Target, a sequence annotated as angiotensin-converting enzyme 2 from Pentapetalae: MGESSTSYIRMVQRLIEECIIFKMSKEECMEALSNHANIQPIITSTVWKELEKENKEFFEAYAKSREERGSELETRQGIQKLLLDSFKKDTATSDAYCDNN

Starting design, an 85-residue minibinder: PLYSDKEINEYVEDLRKAFKRIGIEVEDLDVKNMTIKELKEFGKKILKKLEKKFKDKLDSPEFGFYAFLLEKFVDKMELIIRANN

The predicted pose of the binder on its target:
């Protein structure tokens, strides 16, 4: 019934939470769920974005944690690049579907 | 050695946390003292637990995903064991 759609989205969110436990990026998560759970990447991306919105401080810290696993020398540049990409994301998403005004 | 004890313990805890959420207890591992044979035996043991939990749903999204997580973990630990030896 309508519960199956809600249940599906909750399952996707649960699997995303597992990917986060495993320190996976959004893109890695989209690929893994597509390849191994038969979940469309667009669905994963949508749920991930909602989690980011509701958990901004967590996802900012999460991104820093992932950078620390890389080169120490590159970590500062990676953090700044990530923060810049977040701000650019705000300007880039709104115009993609400015179709049929 | 490219991998610290802290980093190894984090991977082990990640697996244990993920599988605990579906009710599968995973033993704490002392990876630095394991052989590759012991690691693969561990992987088979956990896969059996996963198959038992999902017995009528082996084609489900969840089974496929957790099987992938287990494989990803075992592959990473094998790399660590080989790199540290």

The site is mostly helical. The target offers a hydrophobic surface of Met11, Leu15, Cys19, Ile21, Phe22, Ala32, Leu33 and Ala37, with His36 at one edge and the charged Arg14, Glu17, Glu18 and Lys23 alongside. The binder meets it with two helices. From helix 1, Asp14, Leu15 and Ala18 lie against target Phe22, while Arg21 pairs with target Glu17 and Glu18. Helix 3 contributes Pro61, Glu62, Phe65, Tyr66, Phe68, Leu69 and Lys72.

Structures and outcomes alike are computed, not measured: each change in binding reflects how a structure prediction model rates the variant's interface. Every step mutates the binder's parent sequence, meaning the best design up to that point.

The first step combines p.Phe68Lys and p.Leu69Ile, and predicted binding is greatly reduced. In the parent, Phe68 rests on target Ala32 and His36, and Leu69 on target Phe22. The variant cannot be placed reliably, so there are no new contacts to read. A charge replacing an aromatic face and a β-branched residue within helix 3 are both plausible liabilities.

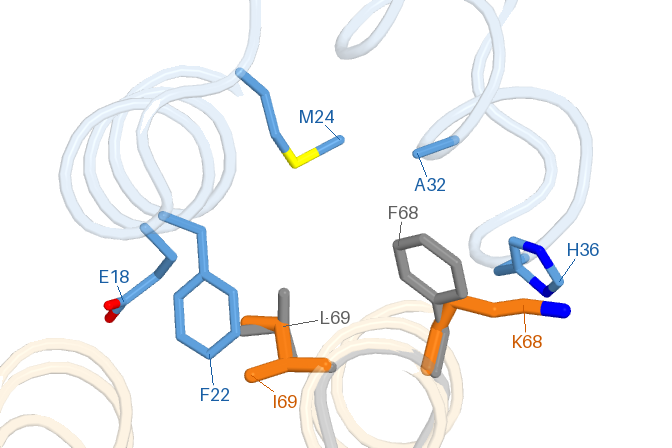
p.Phe68Lys and p.Leu69Ile near target Phe22, Ala32 and His36, with old side chains gray, new ones orange and target residues blue. Throughout, dashed lines are the polar contacts of just the one model drawn; the text follows the consensus of the predictions, so the two can differ.

With p.Lys32Phe, the design ranks lower. This binder position lies in a loop, and neither side chain makes a lasting contact with the target. Elsewhere, binder Ala18 and Lys72 both lose touch with target Phe22. Any effect is presumably indirect, and the contacts do not reveal how it arises.

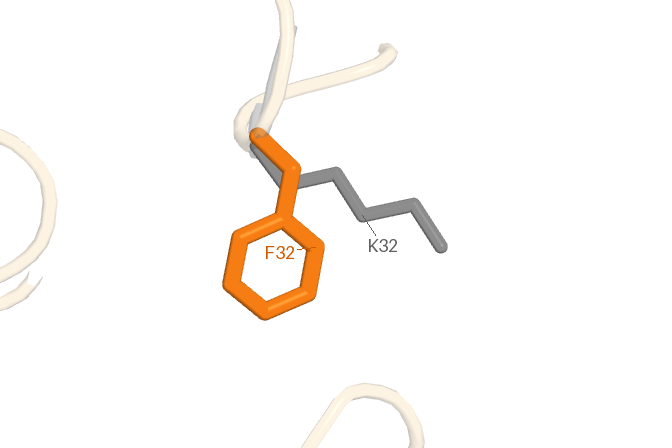
p.Lys32Phe, with no target residue near enough to be drawn.

The mutation p.Tyr66Phe is predicted to destabilize the complex. The helix 3 ring still lies against target Glu18, but without its hydroxyl it cannot hydrogen-bond to that residue. A carboxylate left beside a purely nonpolar ring is a reasonable explanation. Binder Glu7 also comes close to the like-charged target Glu72, and binder Ala18 slips off target Phe22.

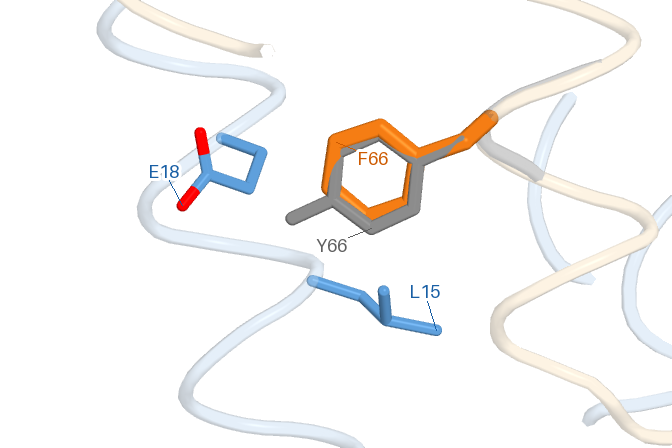
p.Tyr66Phe beside target Leu15 and Glu18.

In helix 1, p.Ala18Phe is predicted to be strongly deleterious. The parent's methyl group sits directly against target Phe22, whereas the variant has no dependable binding mode. The likely reading is that a full aromatic ring needs more room than this part of the interface offers.

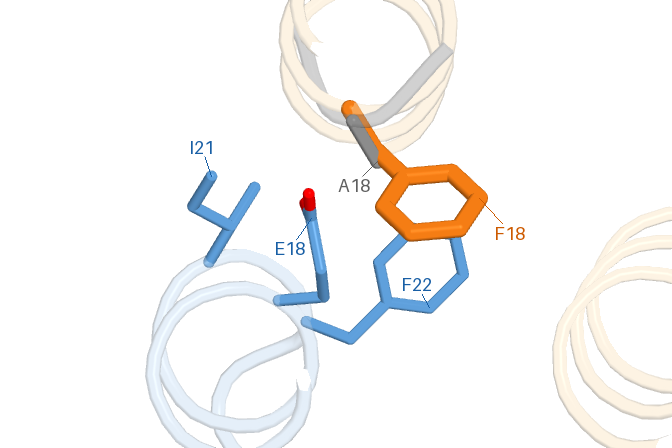
p.Ala18Phe with target Glu18, Ile21 and Phe22.

Next come p.Ile46Gln and p.Phe68Tyr, and predicted binding is improved. Position 46, in helix 2, has no persistent target contact before or after. Tyr68 lies on target Ala32 and His36 just as the phenylalanine did. Its hydroxyl may suit a partly exposed edge, or glutamine may suit helix 2, but the contacts do not explain the gain and neither mutation is tested alone. Both enter the parent sequence.

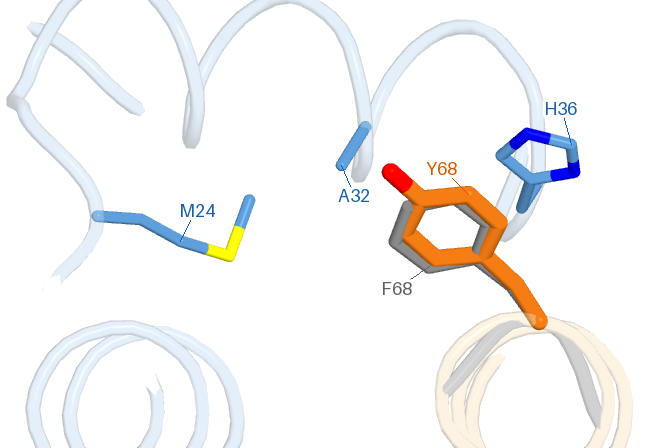
p.Phe68Tyr beside target Met24, Ala32 and His36.

Pairing p.Ser4Asp with p.Arg21Glu gives a variant that ranks lower. Binder residue 4 is in a loop and stays clear of the target. Arg21, however, forms salt bridges with target Glu17 and Glu18, and the glutamate replacing it loses these and puts its negative charge next to target Glu18. Turning attraction into repulsion is the probable cost, although the two mutations are not separated.

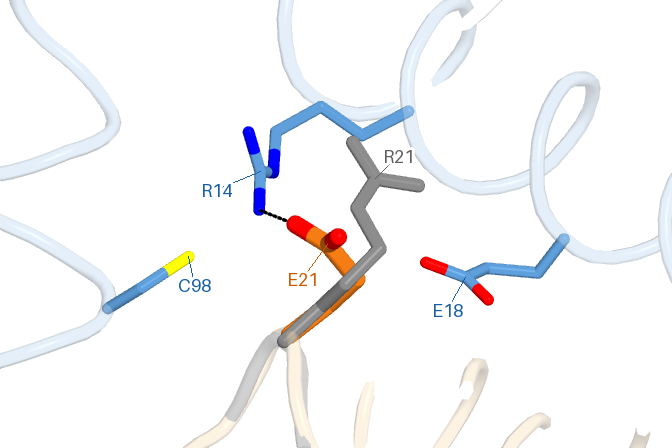
p.Arg21Glu with target Arg14, Glu18 and Cys98.

The mutation p.Ala18Val is predicted to stabilize the complex. Where alanine reaches only target Phe22, valine also fits against target Glu18 and Ile21. Binder Arg21 gives up some packing on target Glu17 but keeps the salt bridge. Two extra methyl groups seem to fill a small hollow that phenylalanine would overfill. Val18 is carried forward.

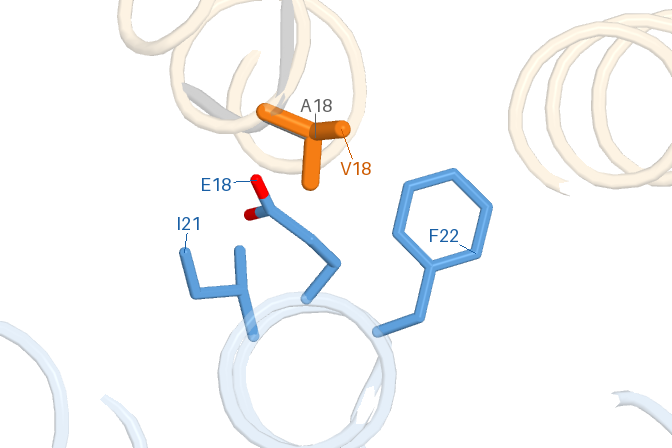
p.Ala18Val among target Glu18, Ile21 and Phe22.

When p.Gly64Thr and p.Phe65Glu are made together in helix 3, predicted binding is sharply reduced. Gly64 only grazes target His36, but Phe65 nestles among target Leu15, Glu18, Cys19 and Leu33, with a main-chain hydrogen bond to target His36. The model finds no trustworthy arrangement for the variant. Burying a carboxylate in that largely nonpolar pocket should be costly, though the threonine may contribute too.

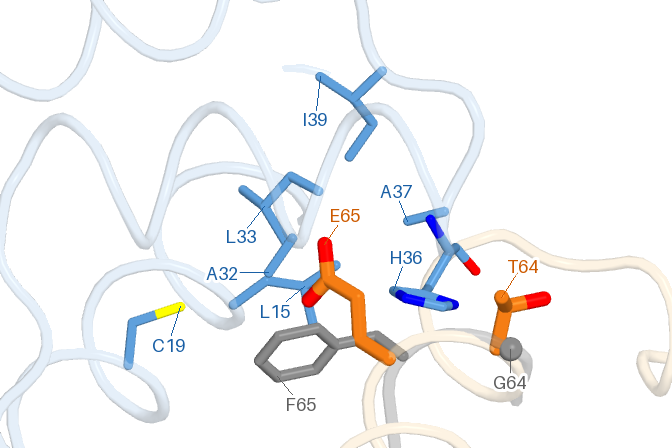
p.Gly64Thr and p.Phe65Glu with target Leu15, Cys19, Leu33 and His36.

Back in helix 1, p.Asp14Leu is predicted to be deleterious. In this parent the aspartate touches target Phe22 and forms salt bridges with target Lys23 and Arg76. Leucine lies against Phe22 and Lys23 but cannot pair with either charge. Binder Tyr11 and Arg21 pick up packing on target Phe22 and Ile21 respectively, which apparently does not make up for the lost polar interactions.

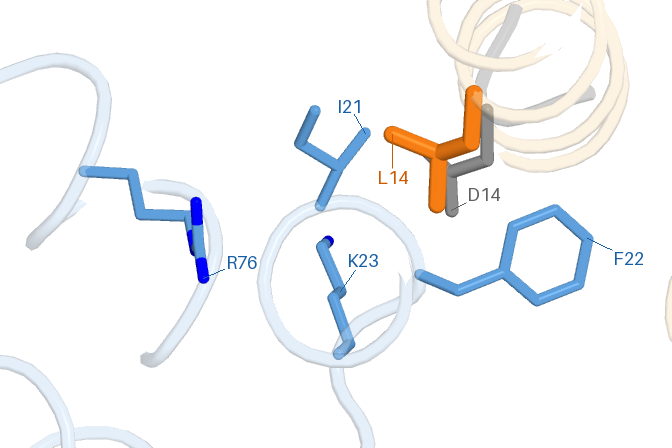
p.Asp14Leu near target Ile21, Phe22, Lys23 and Arg76.

The combination of p.Leu15Tyr and p.Val18Glu ranks far lower. Both original side chains cover target Phe22, and with both replaced the binder's position becomes uncertain. Tyrosine may crowd the target ring, while glutamate would bring a charge into a nonpolar hollow bordered by target Glu18. Either could be enough.

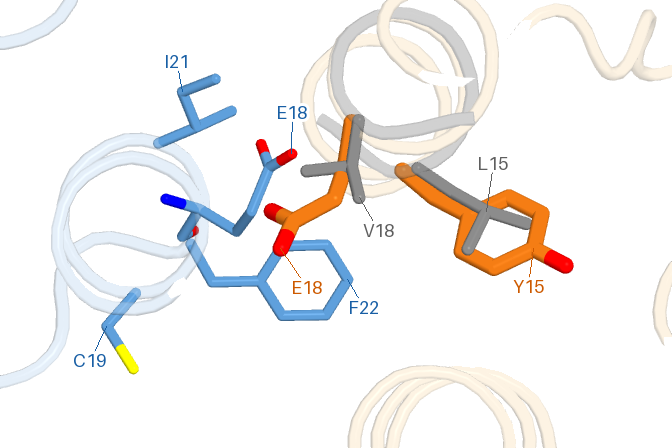
p.Leu15Tyr and p.Val18Glu with target Glu18, Cys19, Ile21 and Phe22.

With p.Glu10Phe and p.Val18Ile, predicted binding is reduced. Phe10, in helix 1, keeps the packing and backbone hydrogen bond to target Arg76 and adds contact with target Glu72, but forfeits the salt bridge to Arg76. Ile18 touches the same target residues as valine, Glu18, Ile21 and Phe22, so its extra carbon reaches no new partner. The loss could reflect the missing charge pair, a tighter fit, or both.

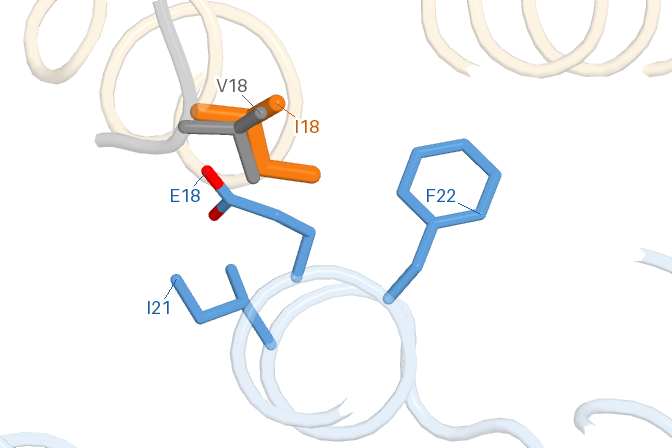
p.Val18Ile against target Glu18, Ile21 and Phe22.

Together, p.Val18Phe and p.Arg21His are predicted to destabilize the complex severely. Phe18 contacts target Glu18 and Phe22 but misses Ile21, and His21 offers a hydrogen bond to target Glu18 in place of arginine's salt bridges. Helix 3 is affected too: Phe65 loses its packing on target Glu18, Tyr66 its hydrogen bond there, and Lys72 its contact with target Phe22. Since phenylalanine at binder position 18 was very damaging alone, its bulk is a likely contributor.

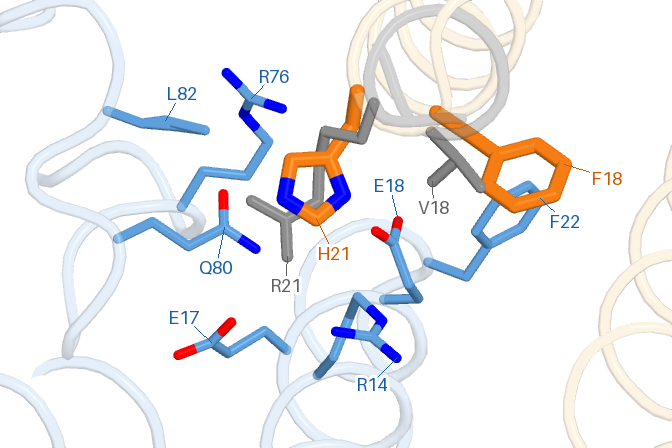
p.Val18Phe and p.Arg21His with target Arg14, Glu17, Glu18 and Phe22.

On its own, p.Leu69Phe ranks much lower. Leucine touches just target Phe22, whereas the new ring also meets target Glu18, Cys19 and Met24, and binder Lys72 loses its hold on Phe22. Touching more of the target need not mean fitting it better. The ring probably wedges into a space already well filled by leucine.

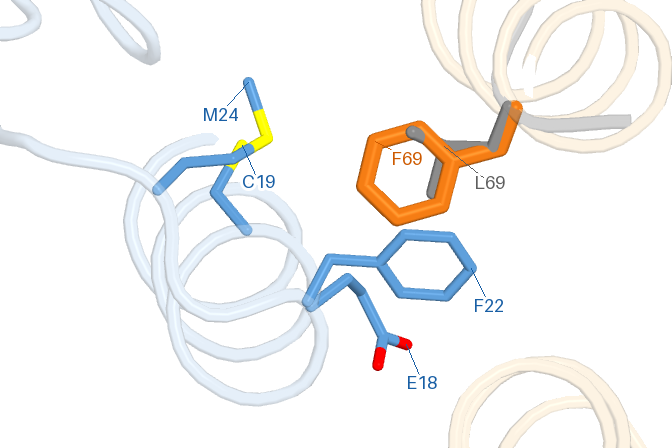
p.Leu69Phe among target Glu18, Cys19, Phe22 and Met24.

The step introducing p.Glu62Asn and p.Phe65Gln is predicted to be highly deleterious. In the parent, Glu62 lies on target Met11 and pairs with target Arg14, while Phe65 fills the pocket around target Leu15, Cys19 and Leu33. Neither replacement keeps a stable contact, the binder shifts on the target, and its Tyr66 leaves target Leu15. This suggests that even an uncharged polar group is a poor substitute at position 65, with the caveat that position 62 changes as well.

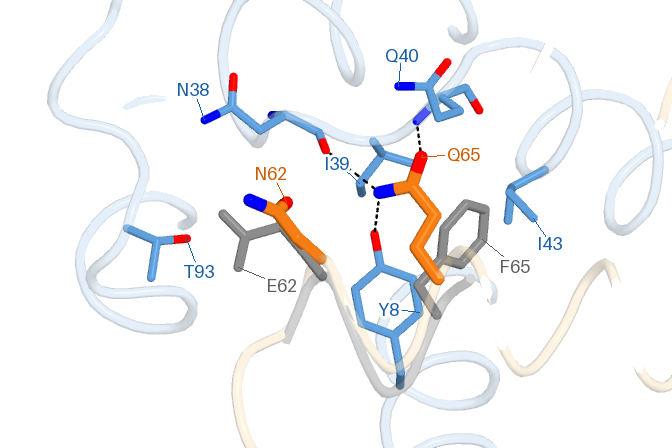
p.Glu62Asn and p.Phe65Gln, shown with target Tyr8, Asn38, Ile39, Gln40 and Ile43.

With p.Pro1Ser and p.Gly64Ser, the design ranks higher. The binder's first residue stays off the target, and Ser64 only brushes target His36, as glycine did. The visible change is next door, where Phe65 gains target Ala32 and Ala37 while giving up target Glu18 and the main-chain hydrogen bond to His36. Serine may steady helix 3 and reseat the ring among more nonpolar neighbours, but neither mutation can be credited individually. Both join the parent sequence.

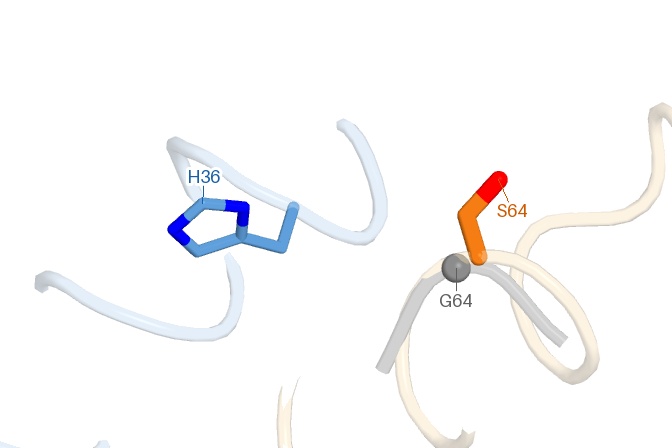
p.Gly64Ser beside target His36.

After p.Glu10Ile and p.Phe65Met, predicted binding is essentially unchanged. In the current parent, Glu10 lies against target Arg76 and close to the like-charged target Glu72; isoleucine touches target Leu73 instead. Met65 retains target Leu15, Ala32 and Leu33 but not Cys19, His36 or Ala37. Binder Leu69 gains target Glu18, and Tyr66 loses target Leu15. A flexible hydrophobe appears workable in the pocket, though relief of repulsion at position 10 could mask a cost. The parent is retained.

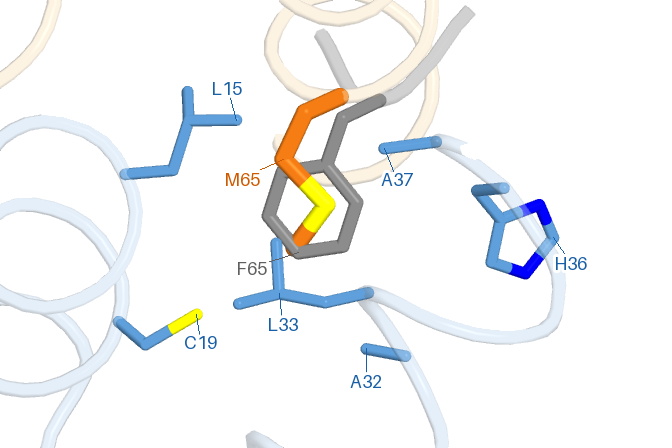
p.Phe65Met with target Leu15, Cys19, Ala32, Leu33, His36 and Ala37.

Combining p.Val18Ala with p.Lys72Pro greatly reduces predicted binding. Alanine only skims target Glu18, Ile21 and Phe22, and Pro72 abandons Phe22 for a glancing contact with target Leu83. The binder moves, its Tyr11 arriving on target Phe22 and its Phe65 trading target Ala32 and Ala37 for Glu18. Reversing the valine gain should cost something, and proline, which lacks a backbone NH, probably adds to the damage by distorting helix 3.

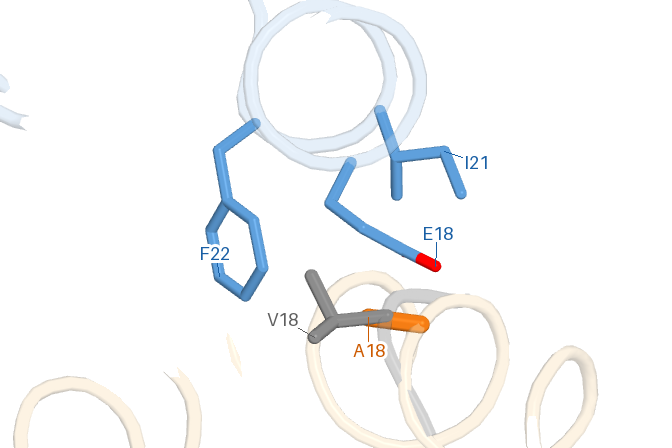
p.Val18Ala with target Glu18, Ile21 and Phe22.

The pair p.Glu10Tyr and p.Lys72Arg is predicted to be about neutral. Tyr10 makes no lasting target contact, removing both the packing on target Glu72 and Arg76 and the repulsion from the former. Arg72 stays on target Phe22, extends to Met24 and forms a salt bridge with target Glu28. These changes may cancel or may each matter little, and neither mutation is kept.

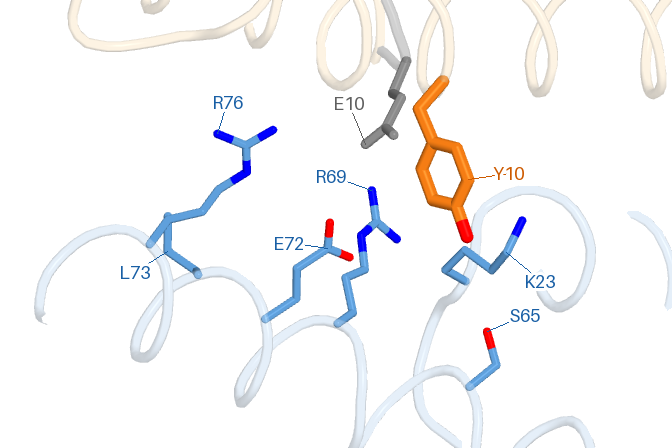
p.Glu10Tyr near target Arg69, Glu72, Leu73 and Arg76.

With p.Asp14Tyr and p.Tyr66Ala, predicted binding stays about the same. Tyr14 lies on target Phe22 and Lys23, losing the Lys23 salt bridge and the contact with Ile21. Ala66 gives up hydrogen bonds to target Arg14 and Glu18 and packing on Leu15 and Glu18, and binder Arg21 also disengages from target Glu18. The contacts do not explain why so much can go. The new ring might compensate, but the earlier losses at positions 14 and 66 clearly do not make either original residue indispensable. The parent stands.

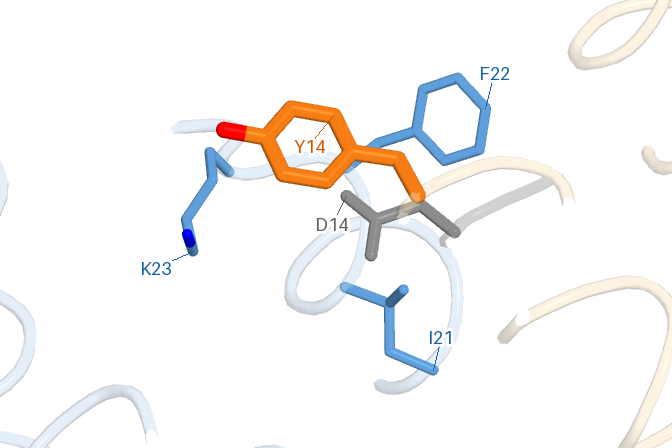
p.Asp14Tyr beside target Ile21, Phe22 and Lys23.

The best design overall carries p.Pro1Ser, p.Ala18Val, p.Ile46Gln, p.Gly64Ser and p.Phe68Tyr. It ranks far higher than the starting design, and its interface is predicted with confidence.

Final design: SLYSDKEINEYVEDLRKVFKRIGIEVEDLDVKNMTIKELKEFGKKQLKKLEKKFKDKLDSPEFSFYAYLLEKFVDKMELIIRANN

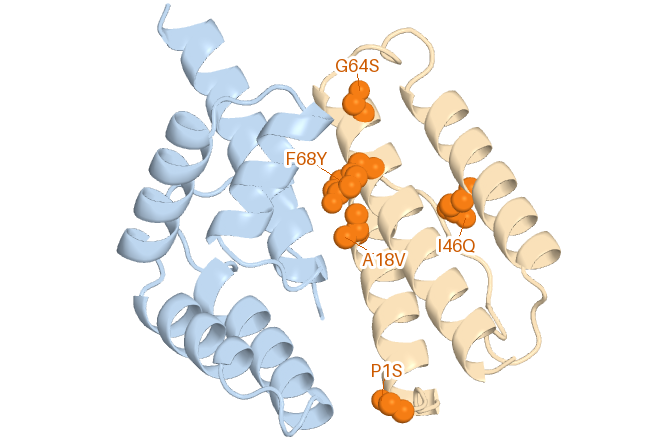
The whole final complex, target pale blue and binder pale orange, with side chains that differ from the start as orange spheres.

What the predictions favor against this target is closely sized hydrophobic packing in two places. Around target Phe22, they favor keeping binder Leu15 and Leu69 and placing a compact valine at position 18, the only gain traced to a single mutation. In the pocket formed by target Leu15, Cys19, Ala32 and Leu33, they favor a large nonpolar side chain at binder position 65, phenylalanine or possibly methionine. Beside it, the best design has a small serine at position 64 and an aromatic residue at 68, over target Ala32 and His36.

At the rim, the predictions favor binder Arg21 facing target Glu17 and Glu18, and a long basic side chain at binder position 72 across target Phe22. Binder Asp14 and Tyr66 are preferred to leucine and phenylalanine respectively, although one joint replacement is tolerated, and position 10 appears fairly permissive. The clearest things to avoid are phenylalanine at binder positions 18 and 69. On the evidence of paired mutations, the predictions also disfavor polar residues at 65, acids at 18 or 21, and proline in helix 3 at position 72.